# Side-chain substitutions in a minibinder against a DUF4375 protein

The target was a DUF4375 domain-containing protein from Cytophagales.

Target sequence: MSEDNKYDFSKIFDKILHRPIYSRLTNDLIKSTPDEDLTQLIIDNIEVNNKGKSDGDLYSVLTAGQKIIYSTYVLETQIFNGGFGGFYVNTQCALNQFLERDLIAIGAKSLADIVRSANEMSVLILADKAEPEQLYPLDIEFRKVIDVDSLDARRVTYIKGSKEQFISA

Starting minibinder sequence: MSKDKLGLVSFTVSVIGKKKEINIKDKEDLVNKVKKAVEKLSNELKLTPKEAKHVDRSILFRIRRFLYKLD

Predicted complex (target, then binder):
């Protein structure tokens, strides 16, 4: 059952490789950026200004708005890579304590509840009191919620309502 | 991140926990090999259109971080 799932991956990657990356954001740039590109604009700005930092070190120097966008984006992308287990390994658990708060800040309460449960499970797993496979139902639950309630739409709404969090002084 | 003695850098494509390691020569090679790996894994997983879109975003995020480390 072969599906032609190209969004034209070649064109998408080419667009990504050659897109402009801004070390400084302005109100006008945010206003003129299409909704589907807005989160990436913010993430690109965060990362270009914090090269070489771990996720925890990077997170620690962000504004409240940048923290919200960064942590929820990293979580979402990692879930679609390797689930909560992959997220915890790849971030060295550095974002765990902030995720519930950051998700609530953009109204994603169902996801915040799932993350609370996953974080509790991760503590047990790291203490050898639970198996990594016990995270899998939470991975599934997270993906189901996002399928019907776009987390990116919530990020976009937040960015537009809080532009001062993302622009340079 | 550094290239090995043959000028190659290792990159792991991960789609919903299924992984494929590829060796990358340059940016064009990255695009070609990642596309093939994502197509193979996505077909094996029978992803819905929304799942495929999320996977694409996750792959693009990883590509971007990978490229930053090359600079």
């Amino acid at each position: 059952m072969s599906e032609d799932n190209k969004y034209d991956f070649s064109k998408i990657f080419d667009k990504i490789l050659h897109r402009p990356i801004y070390s400084r954001l302005t109100n006008d740039l945010i206003k003129s950026t299409p909704d589907e590109d807005l989160t990436q604009l913010i993430i690109d700005n965060i990362e270009v200004n914090n090269k070489g930092k771990s996720d925890g070190d990077l997170y620690s120097v962000l504004t409240a708005g940048q923290k919200i966008i960064y942590s929820t984006y990293v979580l979402e992308t990692q879930i679609f890579n390797g689930g909560f287990g992959g997220f915890y390994v790849n971030t060295q658990c550095a974002l765990n304590q902030f995720l519930e708060r950051d998700l609530i800040a953009i109204g994603a309460k169902s996801l915040a509840d799932i993350v609370r449960s996953a974080n509790e499970m991760s503590v047990l797993i790291l203490a050898d009191k639970a198996e990594p496979e016990q995270l899998y139902p939470l991975d599934i639950e997270f993906r189901k919620v996002i399928d019907v309630d776009s987390l990116d739409a919530r990020r976009v709404t937040y960015i537009k309502g809080s532009k001062e969090q993302f622009i340079s002084a | 991140m550094s290239k090995d003695k043959l000028g190659l850098v290792s990159f792991t494509v991960s789609v919903i926990g299924k992984k494929k390691e590829i060796n990358i020569k340059d940016k064009e090679d990255l695009v070609n090999k990642v596309k093939k790996a994502v197509e193979k894994l996505s077909n094996e997983l029978k992803l819905t259109p929304k799942e495929a879109k999320h996977v694409d975003r996750s792959i693009l995020f990883r590509i971007r971080r990978f490229l930053y480390k090359l600079d």

Every structure and outcome here reflects a computed view of the interface, and none was measured in a laboratory.

## The binder's helices and the loop beside target N81

Trial 1 made H54→L and R65→N in the binder's second helix, and the predicted effect on binding, judged against the starting design, was a reduction. H54 had hydrogen-bonded to target E76 and rested against F80 and I146, while R65 had formed salt bridges with target E47 and D55 and a hydrogen bond with Y70. Leucine has no polar group to offer, and asparagine is short and uncharged, so either could have been costly. The variant could not be placed reliably on the target.

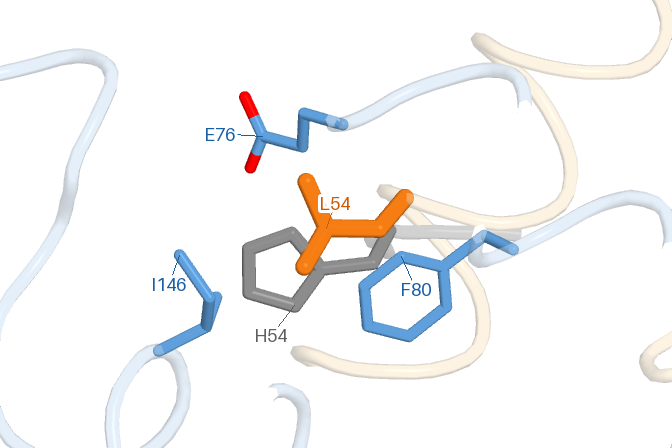
Binder H54→L beside target E76, F80 and I146, with the old side chain in gray, the new one in orange and target residues in blue. These views use one predicted model apiece and draw its polar contacts as dashes; a bond that most other predictions lack is treated as absent in the text.

In trial 2, the V34→I and K53→R form of the binder was predicted to grip the target less tightly. V34, in the first helix, had touched target F13, and K53, in the second, had lain against target Y7. Both substitutions kept the chemistry and added bulk, which may have fitted poorly beside these rings, but there was no trustworthy pose to check.

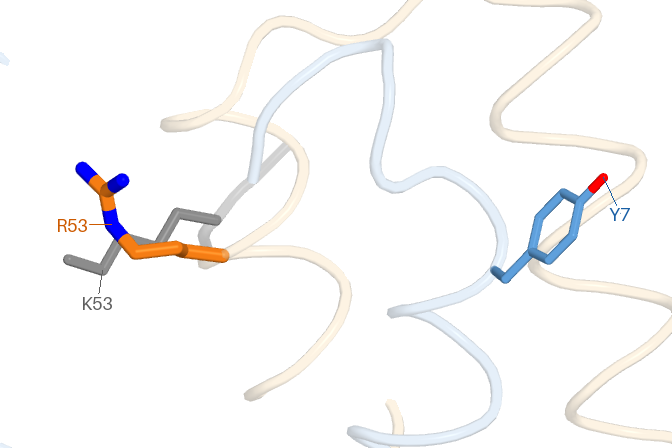
Binder K53→R beside target Y7.

With K46→S and R62→L, in trial 3, affinity was expected to decrease. Binder K46, in a loop, had no lasting contact with the target, and R62, in the second helix, only grazed target N81. The variant's placement was uncertain, and the old contacts did not explain the loss.

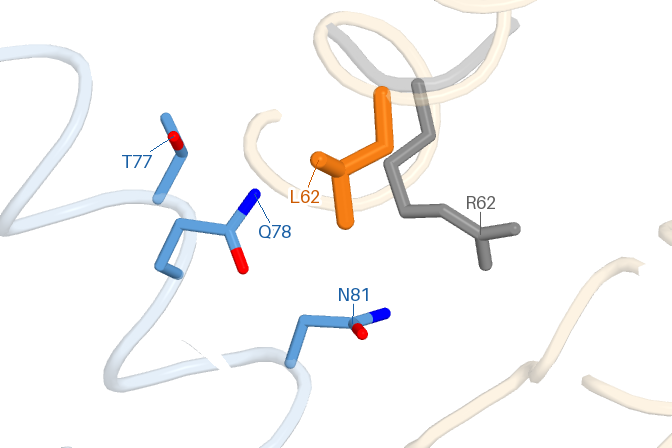
Binder R62→L near target T77, Q78 and N81.

Trial 4 paired V34→I with E39→Y in the first helix, and the computed effect was weaker binding. V34 had leaned on target F13, E39 had no regular partner, and no dependable pose emerged for their replacements. Isoleucine at binder position 34 had now appeared in two losses, which made it suspect, though it was never tested alone.

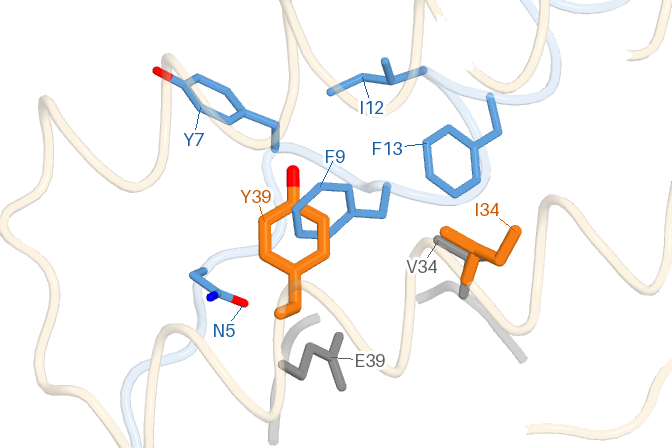
Binder E39→Y and V34→I, laid onto the earlier design's pose, near target Y7, F9 and F13.

The G17→R form, in trial 5, was modelled as holding the target less tightly. This loop glycine had made a backbone-to-backbone hydrogen bond with target N81. Arginine has the same backbone groups, so its side chain may have lacked room, or the loop may have needed a conformation that favors glycine. Without a reliable structure, neither idea could be confirmed.

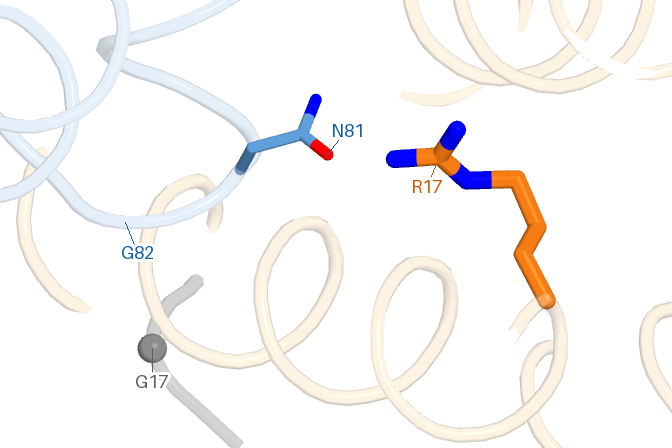
Binder G17→R, laid onto the earlier design's pose, beside target N81 and G82.

With K50→R and R64→K in the second helix, in trial 6, predicted affinity stayed about the same. K50 had hydrogen-bonded to the backbone of target D147, and R64 had paired with target D44 while lying near the like-charged R19. Keeping both positive charges may have preserved those roles, although the variant's pose was uncertain. Neither substitution was kept.

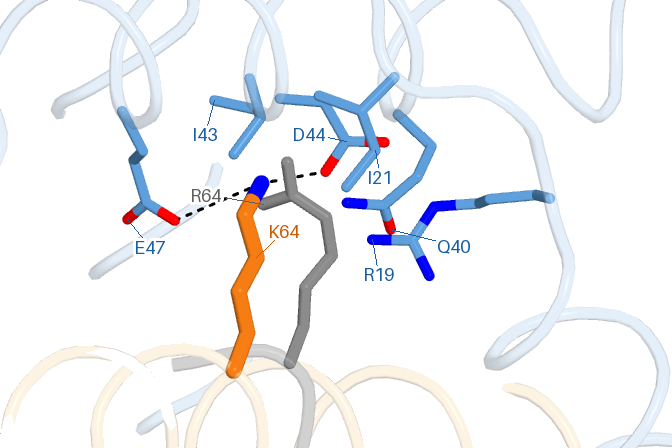
Binder R64→K among target R19, Q40, D44 and E47.

Trial 7 made I16→A and V34→A, and the predicted effect on binding was neutral. In the binder's loop, A16 kept the backbone hydrogen bond to target N81 but gave up the one to F80, along with the packing against F80 and R143. A34 lost its hold on target F13. New contacts, including a salt bridge from binder K35 to target D14, may have compensated. The starting design remained the best design so far.

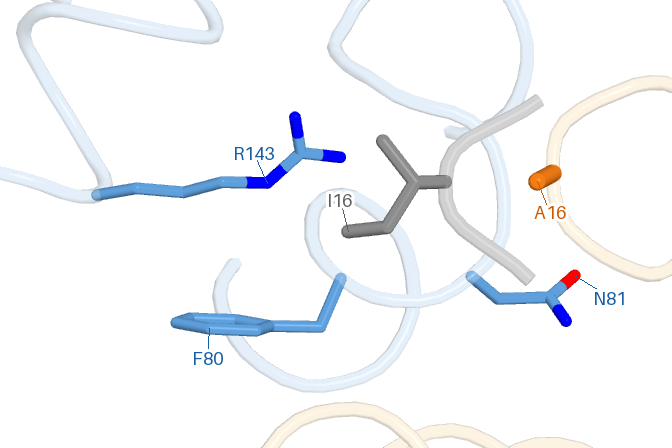
Binder I16→A beside target F80, N81 and R143.

In trial 8, the I16→R and S58→K form was predicted to bind less tightly. I16 had lain against target F80 and R143, so arginine there risked bringing two positive charges together. S58, in the second helix, had sat against target T77 and hydrogen-bonded to N81, a spot that may be too close for lysine. The variant had no convincing pose to distinguish these possibilities.

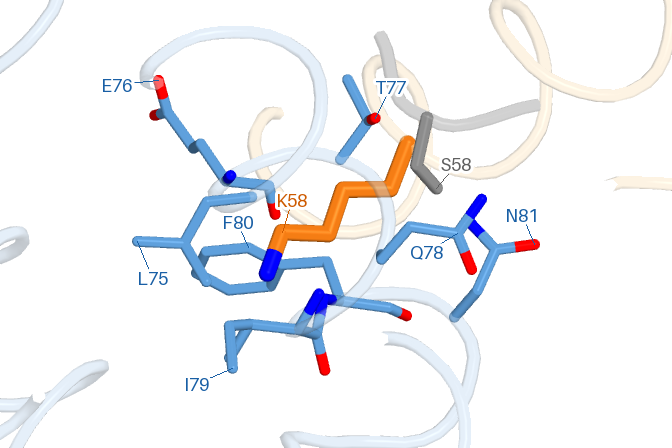
Binder S58→K, laid onto the earlier design's pose, near target T77, F80 and N81.

## The face toward target K6, Y7 and F9

With N43→D and D56→A, in trial 9, affinity was expected to increase. Binder N43, in the first helix, had lacked a steady partner, whereas D43 formed a salt bridge with target K6. In the second helix, D56 had held a carboxylate against target Y7 and F9; A56 instead met F9 and I12, and binder A52 settled against Y7. Both the new charge pair and the removal of charge from a hydrophobic patch plausibly helped. The pair was carried forward.

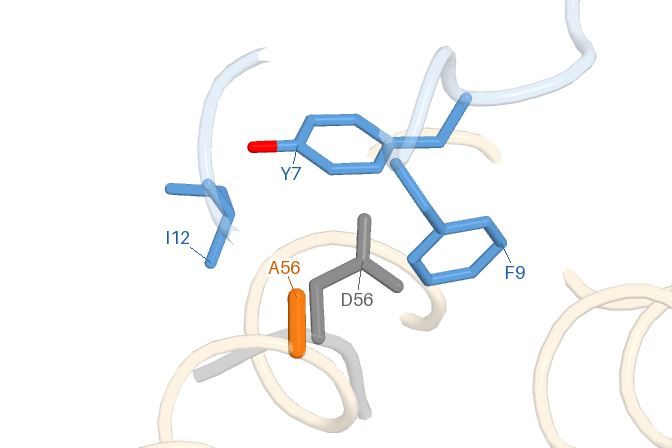
Binder D56→A beside target Y7, F9 and I12.

Trial 10 combined D43→N with I59→L, and the modelled effect, against the best design so far, was a reduction in binding. Restoring asparagine reduced the salt bridge with target K6 to a glancing contact. In the second helix, I59 had rested on target F13, but L59 left that ring and only brushed target N81. Each substitution removed an interaction, so the blame could not be assigned to one.

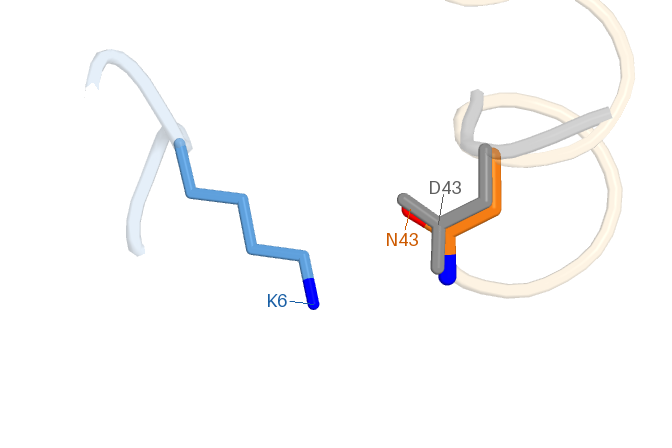
Binder D43→N beside target K6.

The R57→K form, in trial 11, was predicted to grip the target about as tightly as before. Arginine at this second-helix position had hydrogen-bonded to the backbone of target E36, while lysine lay against target I12. This looked like an even exchange of a polar contact for a nonpolar one, and the substitution was not adopted in this trial.

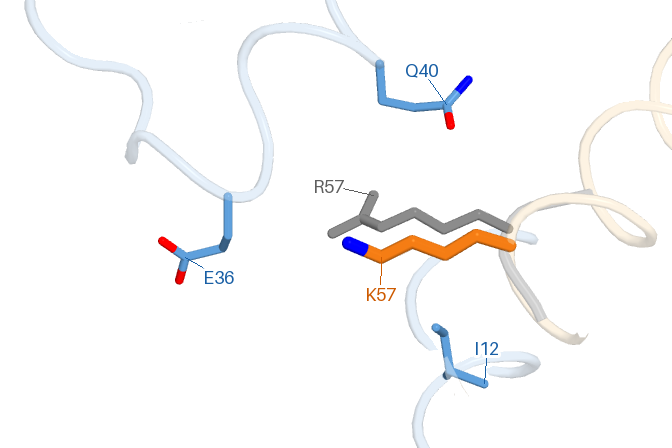
Binder R57→K among target I12, E36 and Q40.

With E51→K and K53→M in the second helix, in trial 12, predicted affinity fell. E51 had hardly reached target F80, and K51 found a salt bridge with target D147. M53 exchanged the lysine's contact with target Y7 for F9 and I12. Both looked reasonable locally, but binder K50 lost its hydrogen bond to D147, and binder A56 lost I12. The new side chains may simply have displaced their neighbors from useful partners.

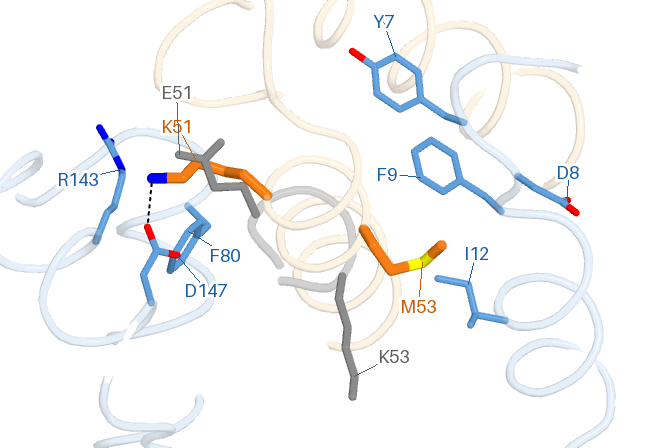
Binder K53→M and E51→K with target Y7, F9, I12, F80 and D147.

Trial 13 made K35→E and V55→W, and the predicted effect on binding was a large reduction. K35, in the first helix, had stretched along target F9 and F13 and hydrogen-bonded to S10. V55, in the second, had already been touching target F80, so the much larger tryptophan may not have fitted. With no reliable pose, crowding remained an inference, and the charge reversal could also have contributed.

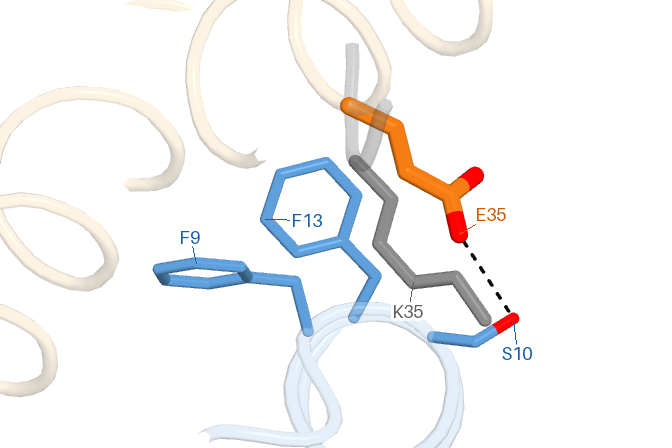
Binder K35→E beside target F9, S10 and F13.

## Around target F13 and the edges of the hydrophobic patch

In trial 14, the V38→A form was predicted to grip the target far more tightly. Alanine at this first-helix position touched target F9, as valine had. Around it, binder K35 gained a salt bridge with target D14 and binder L47 a backbone hydrogen bond to target Y7, while binder V31 and V34 lost contact with target F13. The smaller side chain perhaps let the helix seat more comfortably, though the contacts alone did not explain so large a gain. The credit belonged to this single substitution, which was carried forward.

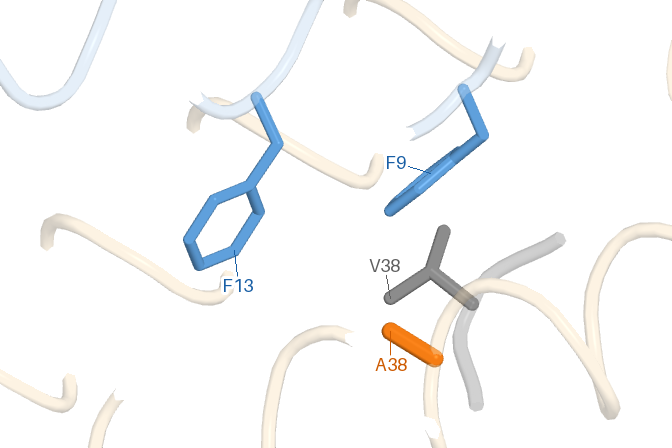
Binder V38→A beside target F9 and F13.

With L47→K and E51→K, in trial 15, affinity was expected to drop sharply. Loop residue 47 lost its backbone hydrogen bond to target Y7, and K51 made no lasting contact where glutamate had grazed target F80. Binder S42 also came away from target F9. Leucine may have helped hold the loop in shape, but E51→K had now featured in two losses and could not be cleared.

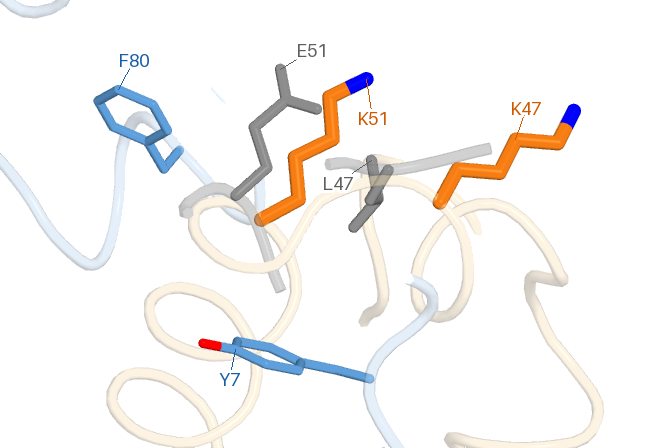
Binder L47→K and E51→K with target Y7 and F80.

Trial 16 paired K35→E with L60→D, and the computed effect on binding was an improvement. In the second helix, L60 had touched target F13, I16 and L17; D60 kept I16 and formed a salt bridge with target R19. E35 lost the lysine's salt bridge to target D14 but lay along F9, S10 and F13. The R19 pairing was a plausible source of the gain, though it was not isolated. Both substitutions were kept. Tolerance of E35 here also pointed toward V55→W as the trouble in trial 13, although the background had changed.

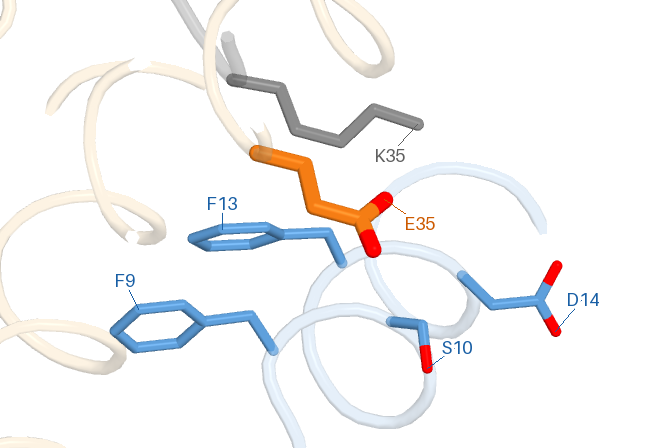
Binder K35→E beside target F9, S10, F13 and D14.

The S42→E and R57→N form, in trial 17, was modelled as binding far less tightly. In the first helix, E42 still touched target F9 and hydrogen-bonded with Y7, but lost the serine's packing against Y7. R57 had reached the backbone of target E36 and paired with D152, near the like-charged R155, whereas N57 only skimmed target Y73 and T77. Since lysine had been tolerated at binder position 57, lost length or charge may have mattered, as may the larger, charged side chain at 42.

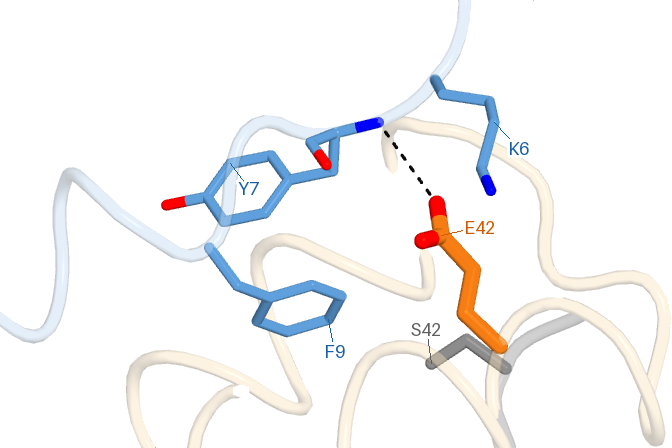
Binder S42→E beside target K6, Y7 and F9.

With V34→A and R57→K, in trial 18, predicted affinity increased. A34 kept only a trace of the valine's contact with target F13, while binder K27 and V31 gained contacts with target L17 and I16, respectively. K57 left target E36 and D152 for I12, also escaping the nearby positive charge of target R155. Each substitution had appeared earlier in a neutral trial, so the benefit may have depended on their pairing or on the intervening changes. Both were kept.

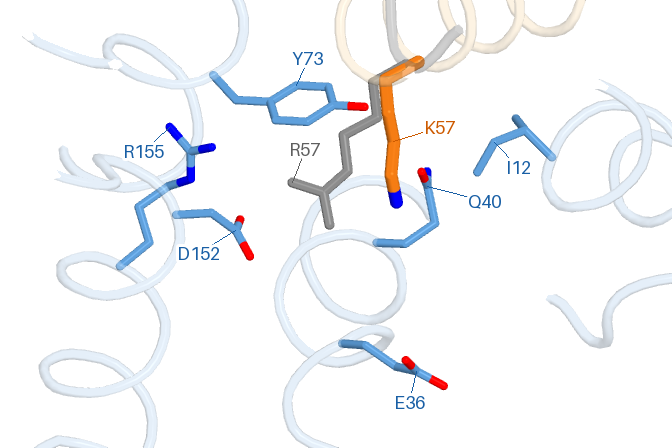
Binder R57→K among target I12, E36, D152 and R155.

## The interface as a whole

The design from trial 18 was the best overall and was predicted to bind far better than the start, with a confidently modelled interface. It carried V34→A, K35→E, V38→A, N43→D, D56→A, R57→K and L60→D.

Final sequence: MSKDKLGLVSFTVSVIGKKKEINIKDKEDLVNKAEKAAEKLSDELKLTPKEAKHVAKSIDFRIRRFLYKLD

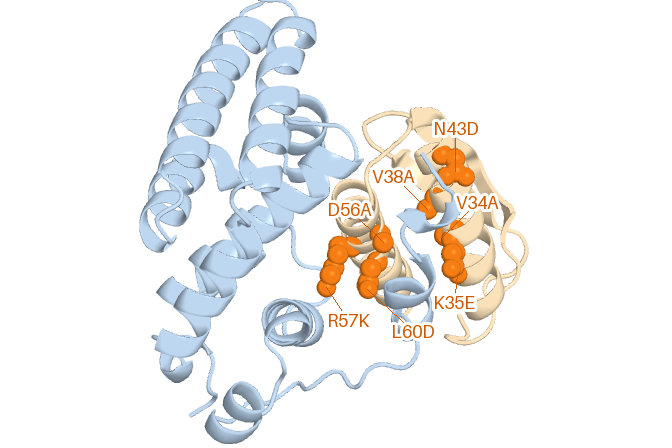
The final complex, with the target in pale blue, the binder in pale orange and side chains that differ from the start as orange spheres.

The predictions favored small, nonpolar side chains against the target's F9, I12 and F13 patch. Alanine at binder position 38 had the clearest support, and alanine at 56 was part of a winning pair, with binder V31 and I59 also covering target F13. Around the patch, the favored designs placed acidic residues opposite basic ones: binder D43 with target K6, and binder D60 with target R19. Binder position 57 accepted either long, positive side chain.

At target F80 and N81, the favored arrangement kept backbone hydrogen bonds from binder I16 and G17, with H54 and V55 against F80 and a compact S58 against target T77. Farther along, binder F61 covered target I43, Y73 and V74, binder Y68 lay against target V48 and K51, and binder R65 paired with target E47 and D55. Those two aromatic positions were never varied, so their importance rested on contacts alone.

The predictions argued against arginine at binder position 17 and, less certainly because the substitutions came in pairs, against extra bulk at 34, 42, 55 or 58, lysine at 47 or 51, and giving up the polar contacts of H54 and R65 together. Overall, they favored a binder that leaves room for the target's aromatic rings and matches the charges at their edges.